The target was a bacterial C_GCAxxG_C_C family protein.

Target sequence: MVKDHLAEANELFRSGLNCSQAIVAVFSEEHGFPAETALKIAYPFGRGMGGCGHTCGALTGAMMVIGMKYGTASQNETDKMKLAREKTRRLIEIFESEHGTTLCNDLTGFDQRKLNGPELMAMLPHFHNTCRKFLETVVTFLEEEL

Starting minibinder sequence: MTERERLLEEIRRVAERIKELEERGDLDPEEEQRLYRELYNLMMAAEEMGDDVFDEGFRIVQKVFQ

Predicted complex (target, then binder):
């Protein structure tokens, strides 16, 4: 009955979704957002944004989920706008406190741009294991704060 | 031959097979997918055996493709 977001996110990540997609996939429908749309939007954020080793995809996925709950298309929803920004800032602060950085290259220890196809495929099991704690941080935050 | 040694030998063989096919330019997309899936599974097994086994397996892949 209670959804195990972390177990499901890890399973989806290992099955081929990138880390940003794994996060939005497990949270999108409970916040009223179509899963297919969420997956499409999240896709370019993998491996630190297009494989460039920048911001961790778990974080960018979590920011999208914050937007699903607290985002607004209206300048008249001042409280939601403020809450979305504050939740995002708090997430970043927690993540940095726990892991020291937000950058995929730093978190994984590998320059994502320098992994050729075979090297990336050989490294994926390690990334699937290493990034589990980053998924855990953001899933825990989303479960507790949203 | 130990399980570790057998696993590392399989990693080398799969990596060399991928390199051979890529250098010839005749890699069938289905065969390419099969070889990469096999490499993934072998490296997963290495990760499960320990960090030292994984690191050696990855070094083997790096040497094949450098």
């Amino acid at each position: 009955m209670v959804k195990d977001h972390l177990a499901e996110a890890n399973e989806l990540f290992r099955s081929g979704l990138n880390c940003s997609q794994a996060i939005v996939a497990v949270f999108s429908e409970e916040h009223g957002f179509p899963a297919e749309t969420a997956l499409k939007i999240a896709y370019p954020f993998g491996r630190g944004m297009g494989g460039c080793g920048h911001t961790c995809g778990a974080l960018t996925g979590a920011m999208m989920v914050i937007g699903m709950k607290y985002g607004t298309a209206s300048q008249n929803e001042t409280d939601k706008m403020k809450l979305a920004r504050e939740k995002t800032r708090r997430l970043i602060e927690i993540f940095e406190s726990e892991h020291g950085t937000t950058l995929c290259n730093d978190l994984t220890g590998f320059d994502q741009r320098k992994l050729n196809g075979p090297e990336l495929m050989a490294m994926l099991p390690h990334f699937h294991n290493t990034c589990r704690k980053f998924l855990e941080t953001v899933v825990t935050f989303l479960e507790e704060e949203l | 031959m130990t399980e570790r040694e057998r696993l590392l030998e399989e990693i080398r063989r799969v990596a060399e097979r991928i390199k051979e096919l890529e250098e010839r330019g005749d890699l069938d997309p289905e065969e390419e997918q099969r070889l990469y899936r096999e490499l993934y599974n072998l490296m997963m097994a290495a990760e499960e055996m320990g960090d030292d086994v994984f690191d050696e397996g990855f070094r083997i892949v790096q040497k094949v493709f450098q």

All structures and changes in binding described here were computed predictions, not experimental observations.

## Candidate 1: Gln62Asn and Phe65Tyr

The Gln62Asn and Phe65Tyr variant showed poorer predicted binding than the starting design, which served as the reference. In the binder's third helix, Gln62 had grazed target Glu119, and Phe65 had rested against target Pro118. With the first side chain shortened and a hydroxyl added to the second, the complex could not be modelled reliably. Neither replacement could be singled out, and both were dropped.

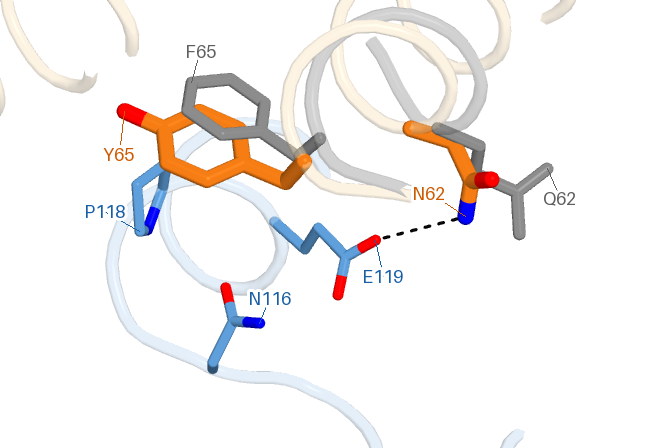
Gln62Asn and Phe65Tyr near target Asn116, Pro118 and Glu119, with old side chains in gray, new ones in orange and target residues in blue. Here and below, any dashes link polar atoms that lie close in one sampled model; the discussion ignores those that don't recur across predictions.

## Candidate 2: Phe65Val

In our computational screen, Phe65Val was predicted to leave binding about the same. Valine still met target Pro118, while binder Val61 gained contact with that proline and binder Tyr40 with target Met121. A small nonpolar side chain apparently served as well as an aromatic ring here, but the reference kept Phe65.

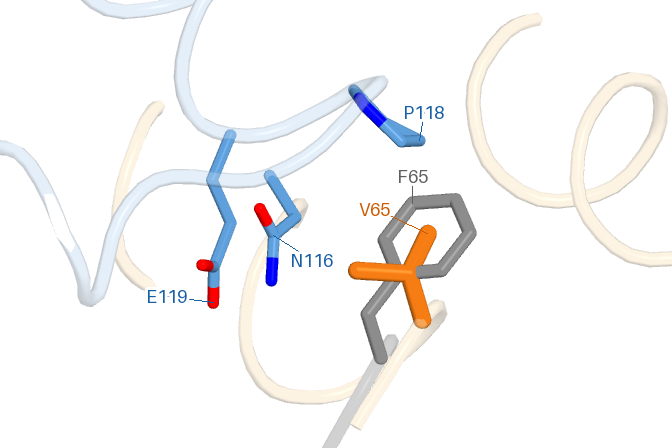
Phe65Val beside target Asn116, Pro118 and Glu119.

## Candidate 3: Glu47Phe

Compared with the reference, the binder carrying Glu47Phe showed a predicted gain in affinity. In the second helix, glutamate had contacted only target His126, whereas phenylalanine also reached Pro125 and Asn129. Its broad, nonpolar ring probably covered the proline and histidine rings better than a charged side chain could.

Elsewhere, binder Leu39 moved from target Ala122 to Pro118, and binder Tyr40 and Phe54 picked up target Met121 and Pro125, respectively. This candidate became the reference.

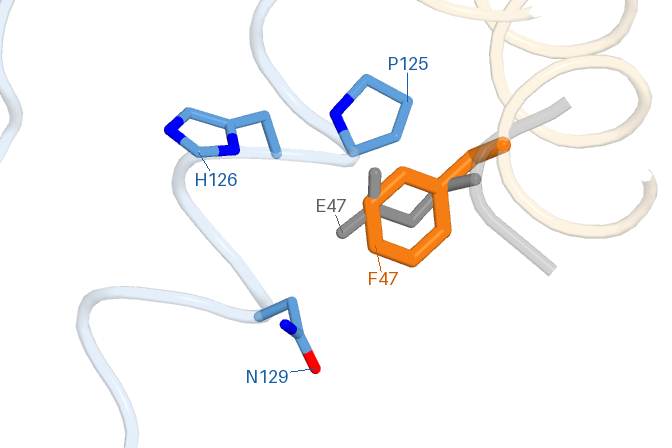
Glu47Phe with target Pro125, His126 and Asn129.

## Candidate 4: Met44Ala

The Met44Ala variant showed essentially unchanged predicted binding. Alanine touched target Pro125 from the second helix, as methionine had, suggesting that the far end of the longer side chain contributed little. The reference retained Met44.

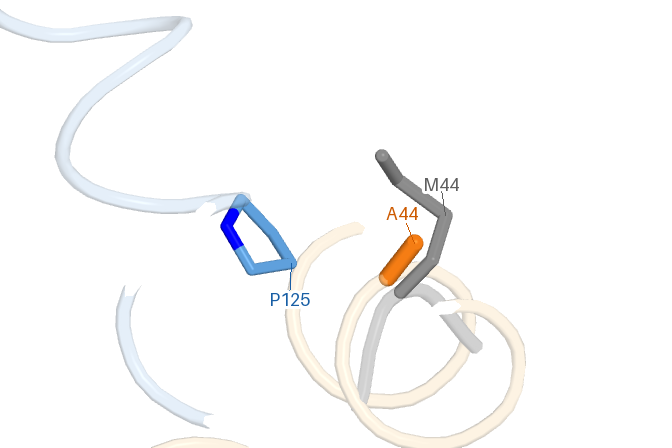
Met44Ala next to target Pro125.

## Candidate 5: Phe47Glu and Phe58Lys

Together, Phe47Glu and Phe58Lys were predicted to weaken binding greatly, and no dependable binding arrangement emerged. The first replacement removed the ring covering target Pro125, His126 and Asn129. The second put a charge in the third helix, where Phe58 had lain across target Glu119, Ala122 and Met123. Although lysine can pair with glutamate, it may have suited the nonpolar alanine and methionine poorly. The two effects were not separated, and the pair was discarded.

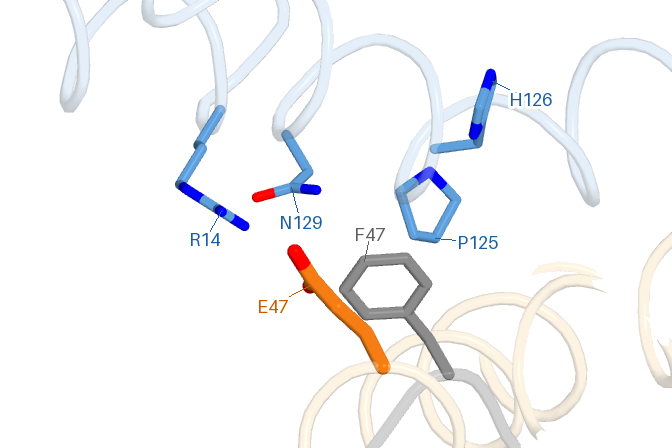
Phe47Glu with target Arg14, Pro125, His126 and Asn129.

## Candidate 6: Glu22Ile and Phe54Met

Relative to the reference, the binder carrying Glu22Ile and Phe54Met lost predicted affinity. Glu22, in the first helix, had only brushed target Pro118, and isoleucine made no lasting contact. In the third helix, Met54 kept Phe54's contacts with target Met123 and His126 but not Pro125, while binder Phe58 lost target Ala122. Looser packing along this target helix was a plausible cause, though the replacement at position 22 could also have contributed. Neither was kept.

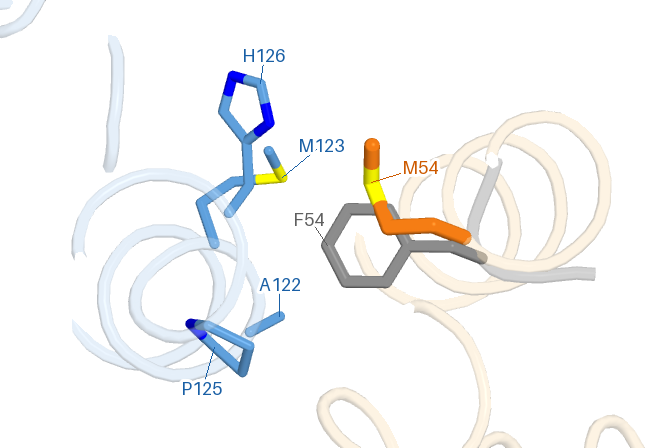
Phe54Met with target Ala122, Met123, Pro125 and His126.

## Candidate 7: Phe54Trp and Phe58Leu

The Phe54Trp and Phe58Leu variant showed much poorer predicted binding, with no trustworthy model of the complex. The two phenylalanines sat a helical turn apart and shared target Met123. Enlarging one and shrinking the other may have spoiled their joint fit even though both stayed hydrophobic. The reference stood.

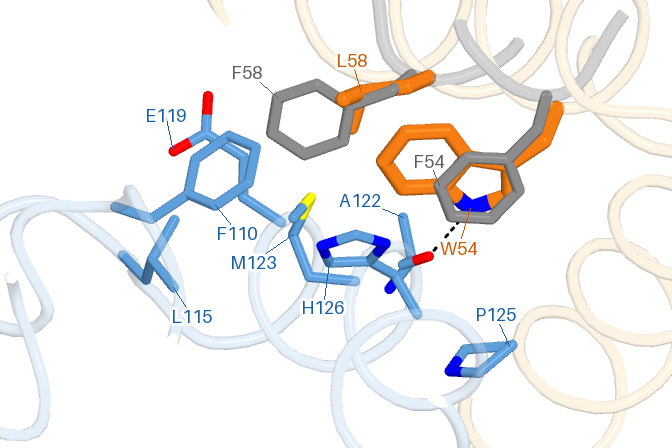
Phe54Trp and Phe58Leu with target Phe110, Leu115, Glu119, Ala122, Met123, Pro125 and His126.

## Candidate 8: Gln62Thr

In the computational screen, Gln62Thr was predicted to make little difference to binding. Threonine, like glutamine, only skimmed target Glu119, so a shorter polar side chain seemed to cost little at this marginal contact. Gln62 remained in the reference.

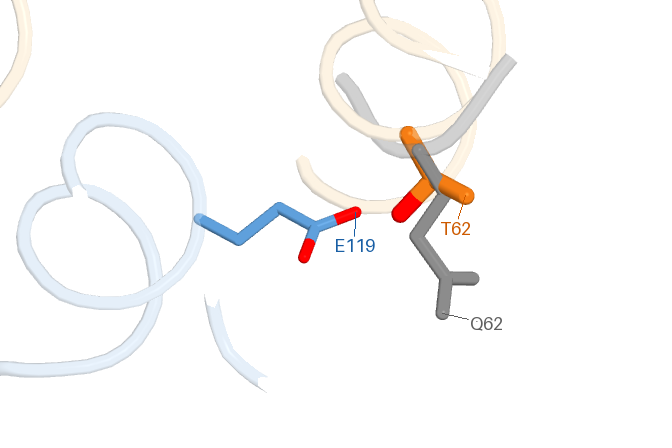
Gln62Thr near target Glu119.

## Candidate 9: Phe58Glu

Compared with the reference, the binder carrying Phe58Glu showed a large predicted loss of affinity and could not be placed on the target with confidence. Glutamate removed the ring that had covered target Ala122 and Met123, and would have brought a negative charge near target Glu119. Lost nonpolar packing and repulsion were both plausible causes. This rejected replacement isolated position 58 as important, consistent with the earlier paired losses.

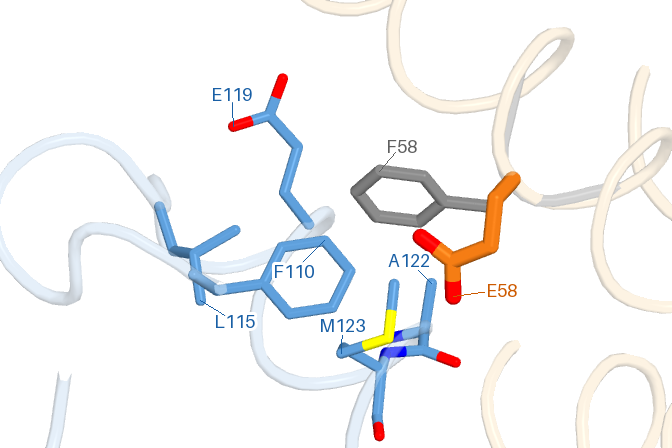
Phe58Glu, laid onto the reference's pose, with target Phe110, Leu115, Glu119, Ala122 and Met123.

## Candidate 10: Asp55Met

The Asp55Met variant showed better predicted binding and became the reference. Neither aspartate nor methionine held a steady target contact from this third-helix position, so direct contacts did not explain the gain. Binder Phe58 gained Leu115 in a target loop while losing Ala122, and binder Leu39 gained target Met121. Exchanging a charge for a helix-favoring, nonpolar side chain may have helped these other residues settle.

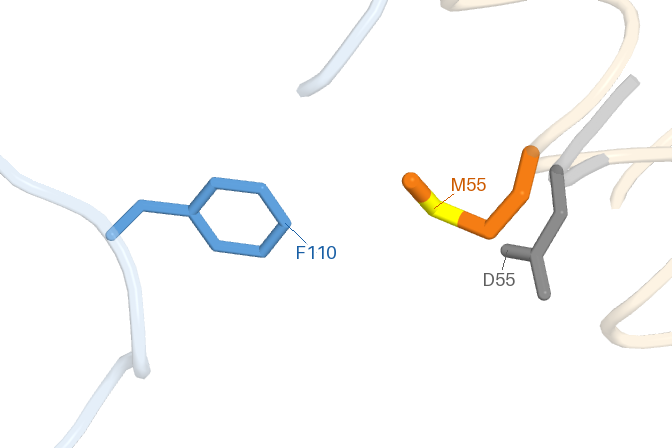
Asp55Met with target Phe110.

## Candidate 11: Tyr40Asp

Tyr40Asp was predicted to weaken binding sharply and was rejected. From the second helix, tyrosine had spread over target Met121, Leu124, Pro125 and His128, and had hydrogen-bonded to the histidine. Aspartate only grazed the first three and lost His128 altogether. Binder Tyr36, Leu39 and Val61 also lost their respective contacts with target Gly117, Met121 and Glu119. A short, charged side chain seemed ill suited to this broad, mostly nonpolar surface.

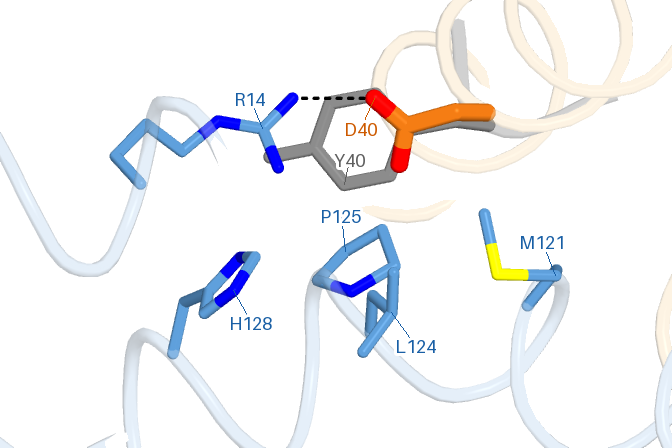
Tyr40Asp with target Arg14, Met121, Leu124, Pro125 and His128.

## Candidate 12: Tyr40Met and Phe65Asp

Against the reference, the binder carrying Tyr40Met and Phe65Asp showed lower predicted affinity. Of the tyrosine's target partners, methionine kept only Leu124, and the hydrogen bond was gone. Asp65 gave up packing against target Pro118 and sat close to the like charge of target Glu119. Binder Leu39 also lost target Met121, and binder Met43 lost target Pro125. Either replacement could have been costly, and neither was carried forward.

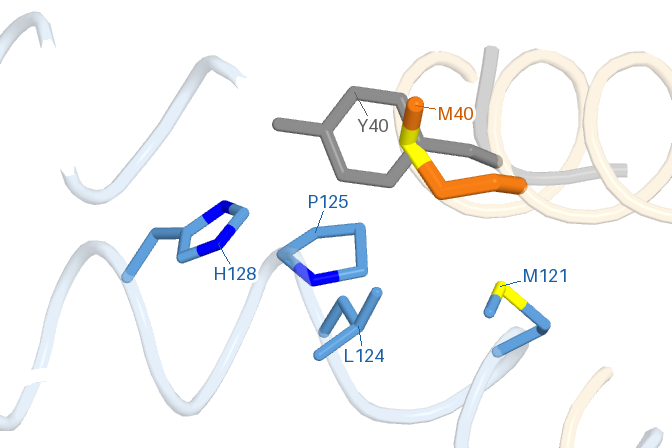
Tyr40Met with target Met121, Leu124, Pro125 and His128.

## Candidate 13: Tyr36Asp and Phe65Lys

The Tyr36Asp and Phe65Lys variant showed poorer predicted binding. Tyr36, in the second helix, had covered target Gly117, Pro118 and Met121, whereas aspartate reached only Met121. Lys65 exchanged contact with Pro118 for a salt bridge to target Glu119. Both replacements thus withdrew a ring from the proline, and the new charge pair apparently did not compensate. The reference was unchanged.

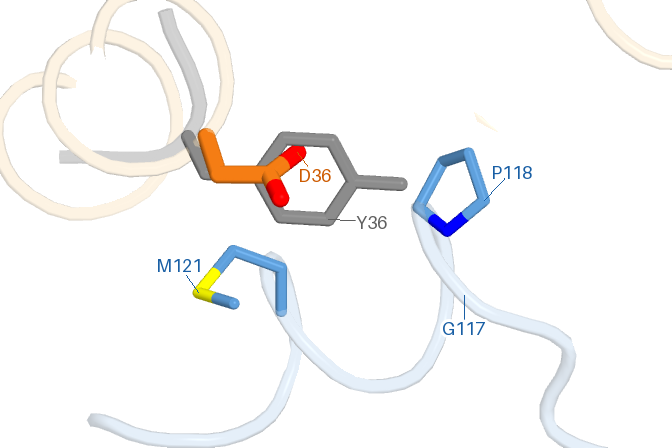
Tyr36Asp with target Gly117, Pro118 and Met121.

## Candidate 14: Val61Pro

In our computational screen, Val61Pro was predicted to weaken binding severely, leaving no credible model of the complex. Valine had nestled against target Pro118, Glu119 and Ala122. Proline cannot donate the backbone hydrogen bond that a helix needs, so it probably distorted the third helix, which also carried Phe58 and Phe65. Val61 was retained.

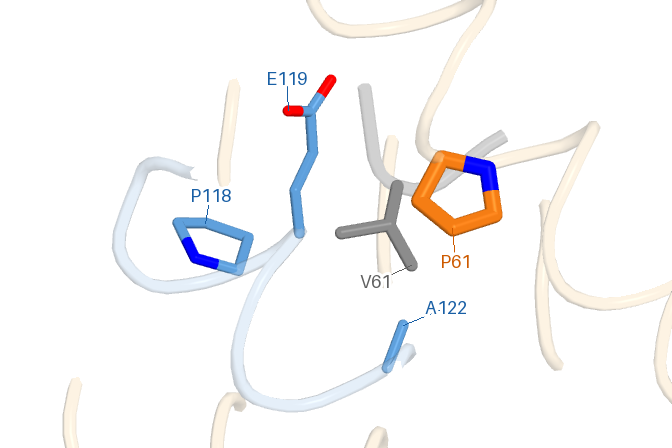
Val61Pro with target Pro118, Glu119 and Ala122.

## Candidate 15: Met43Tyr and Gln62Arg

Compared with the reference, the binder carrying Met43Tyr and Gln62Arg showed a large predicted drop in affinity, and its placement was uncertain. Met43 had fitted against target Ala122 and Pro125 from the second helix, where a rigid tyrosine ring may have been too bulky. Arginine could in principle have paired with target Glu119, which Gln62 touched in this reference, but no reliable structure supported that. The pair was dropped with the individual effects unresolved.

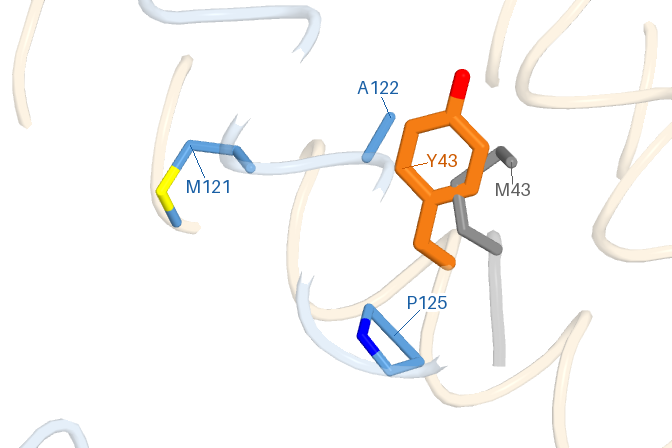
Met43Tyr with target Met121, Ala122 and Pro125.

## Candidate 16: Met43Asn

The Met43Asn variant showed much poorer predicted binding, again without a dependable complex, and was set aside. The side chains of target Ala122 and Pro125, which methionine had touched, offer no hydrogen-bonding partners for an amide. Asparagine's particular shape or its low preference for helices could also have mattered, so the result did not rule out every polar residue.

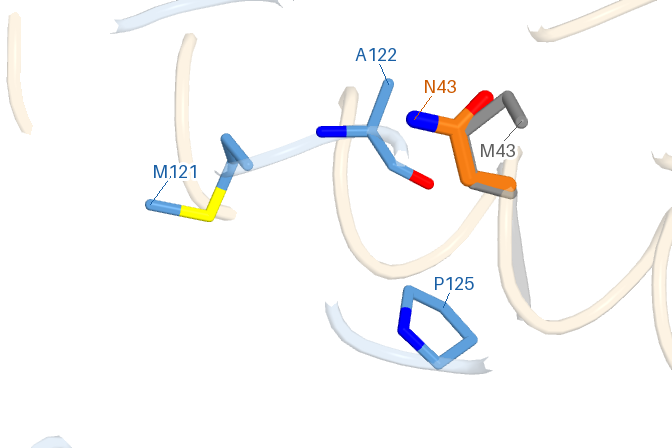
Met43Asn, laid onto the reference's pose, with target Met121, Ala122 and Pro125.

## Candidate 17: Glu22Asp

Glu22Asp was predicted to leave binding about where it was. Shortening the side chain preserved its charge but removed its faint contact with target Pro118, which apparently mattered little. The reference kept Glu22.

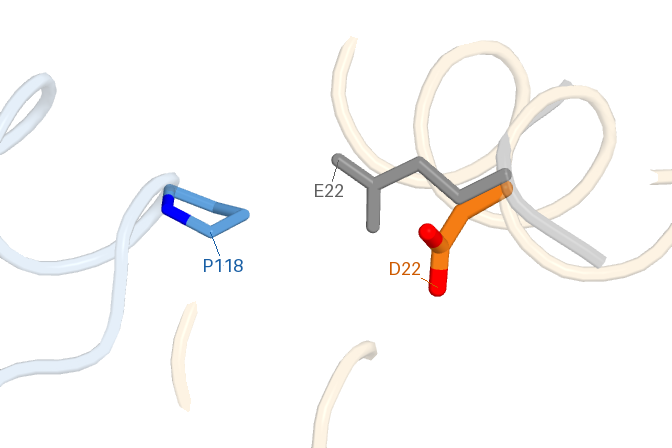
Glu22Asp near target Pro118.

## Candidate 18: Tyr40Met

Relative to the reference, the binder carrying Tyr40Met alone lost predicted affinity. Methionine again touched only target Leu124, giving up Met121, Pro125 and the packing and hydrogen bond at His128. Binder Leu39 also lost target Met121. The cost was smaller than with aspartate, suggesting that nonpolar character helped but could not substitute for tyrosine's broad ring and hydroxyl. Tyr40 stayed.

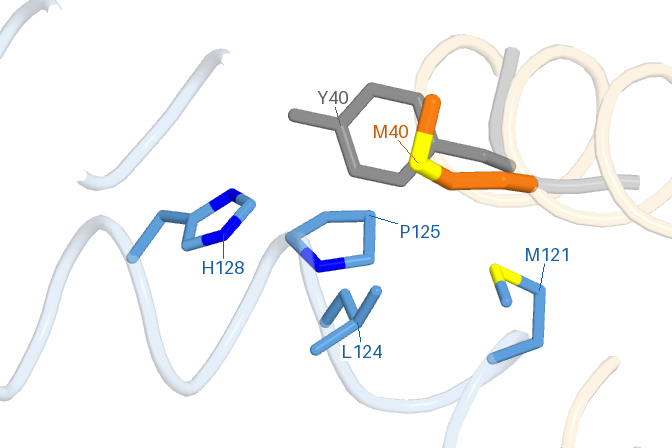
Tyr40Met with target Met121, Leu124, Pro125 and His128.

## Candidate 19: Met43Ser and Phe54Leu

The Met43Ser and Phe54Leu variant showed better predicted binding and became the reference. Both smaller side chains kept their predecessors' target partners: Ala122 and Pro125 for Ser43, and Met123, Pro125 and His126 for Leu54. Binder Ile18 now reached target Pro118, binder Met55 met target Met123, and binder Asp51 hydrogen-bonded to target His126. Meanwhile, binder Tyr40 lost its hydrogen bond to target His128, and binder Val61 lost target Ala122.

Reduced bulk may have let the helices settle differently against the target, with serine small enough to fit where asparagine had not. Neither replacement was tried alone, so the gain belonged to the pair.

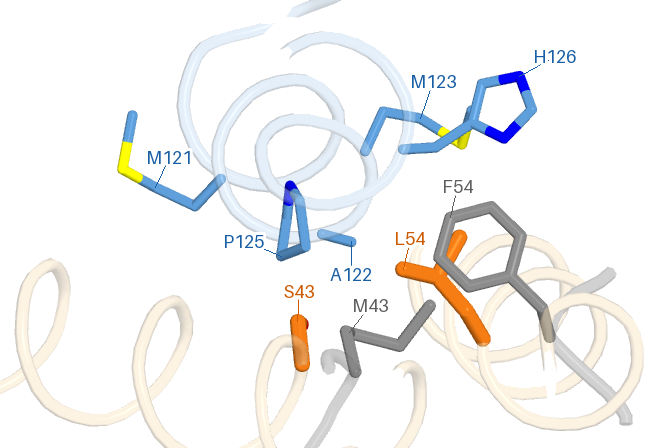
Met43Ser and Phe54Leu with target Met121, Ala122, Met123, Pro125 and His126.

## The final design and what the target favored

The best design carried Met43Ser, Glu47Phe, Phe54Leu and Asp55Met. It was predicted to bind far better than the starting design, with a confidently modelled interface.

Final sequence: MTERERLLEEIRRVAERIKELEERGDLDPEEEQRLYRELYNLSMAAFEMGDDVLMEGFRIVQKVFQ

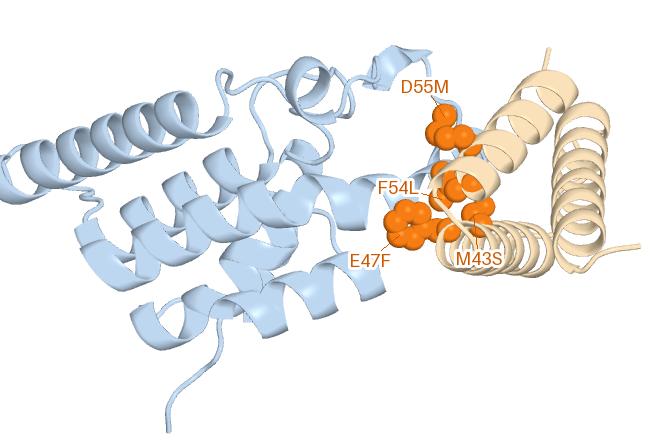
The whole final complex, with the target in pale blue, the binder in pale orange and the side chains that differ from the start as orange spheres.

The predictions favored mostly nonpolar coverage of the target's helical surface from Gly117 to Asn129, supplied chiefly by the binder's second and third helices. Single replacements gave the clearest support for aromatic residues at binder positions 40, 47 and 58. In the final model, Tyr40 lay against target Leu124, Pro125 and His128 and hydrogen-bonded to the backbone of target Arg14. Phe47 covered target Pro125, His126 and Asn129. Phe58 spanned target Glu119, Ala122 and Met123 as well as the loop residues Phe110 and Leu115.

Around these rings, the predictions favored methionine over aspartate at binder position 55, which finally touched target Phe110 and Met123. They also favored the compact Ser43 and Leu54 as a pair. Binder Ile18, Tyr36, Leu39, Val61 and Phe65 surrounded target Pro118, suggesting a preference for nonpolar surface there, although valine sufficed at position 65. Binder positions 22, 44 and 62 tolerated the smaller aspartate, alanine and threonine, respectively.

The predictions argued against acidic residues at binder positions 40 and 58, methionine at 40, asparagine at 43 and proline at 61. Larger rings at 43 or 54 and charges at 36 or 65 also appeared in poorer candidates, but only alongside other replacements, so those warnings were less certain.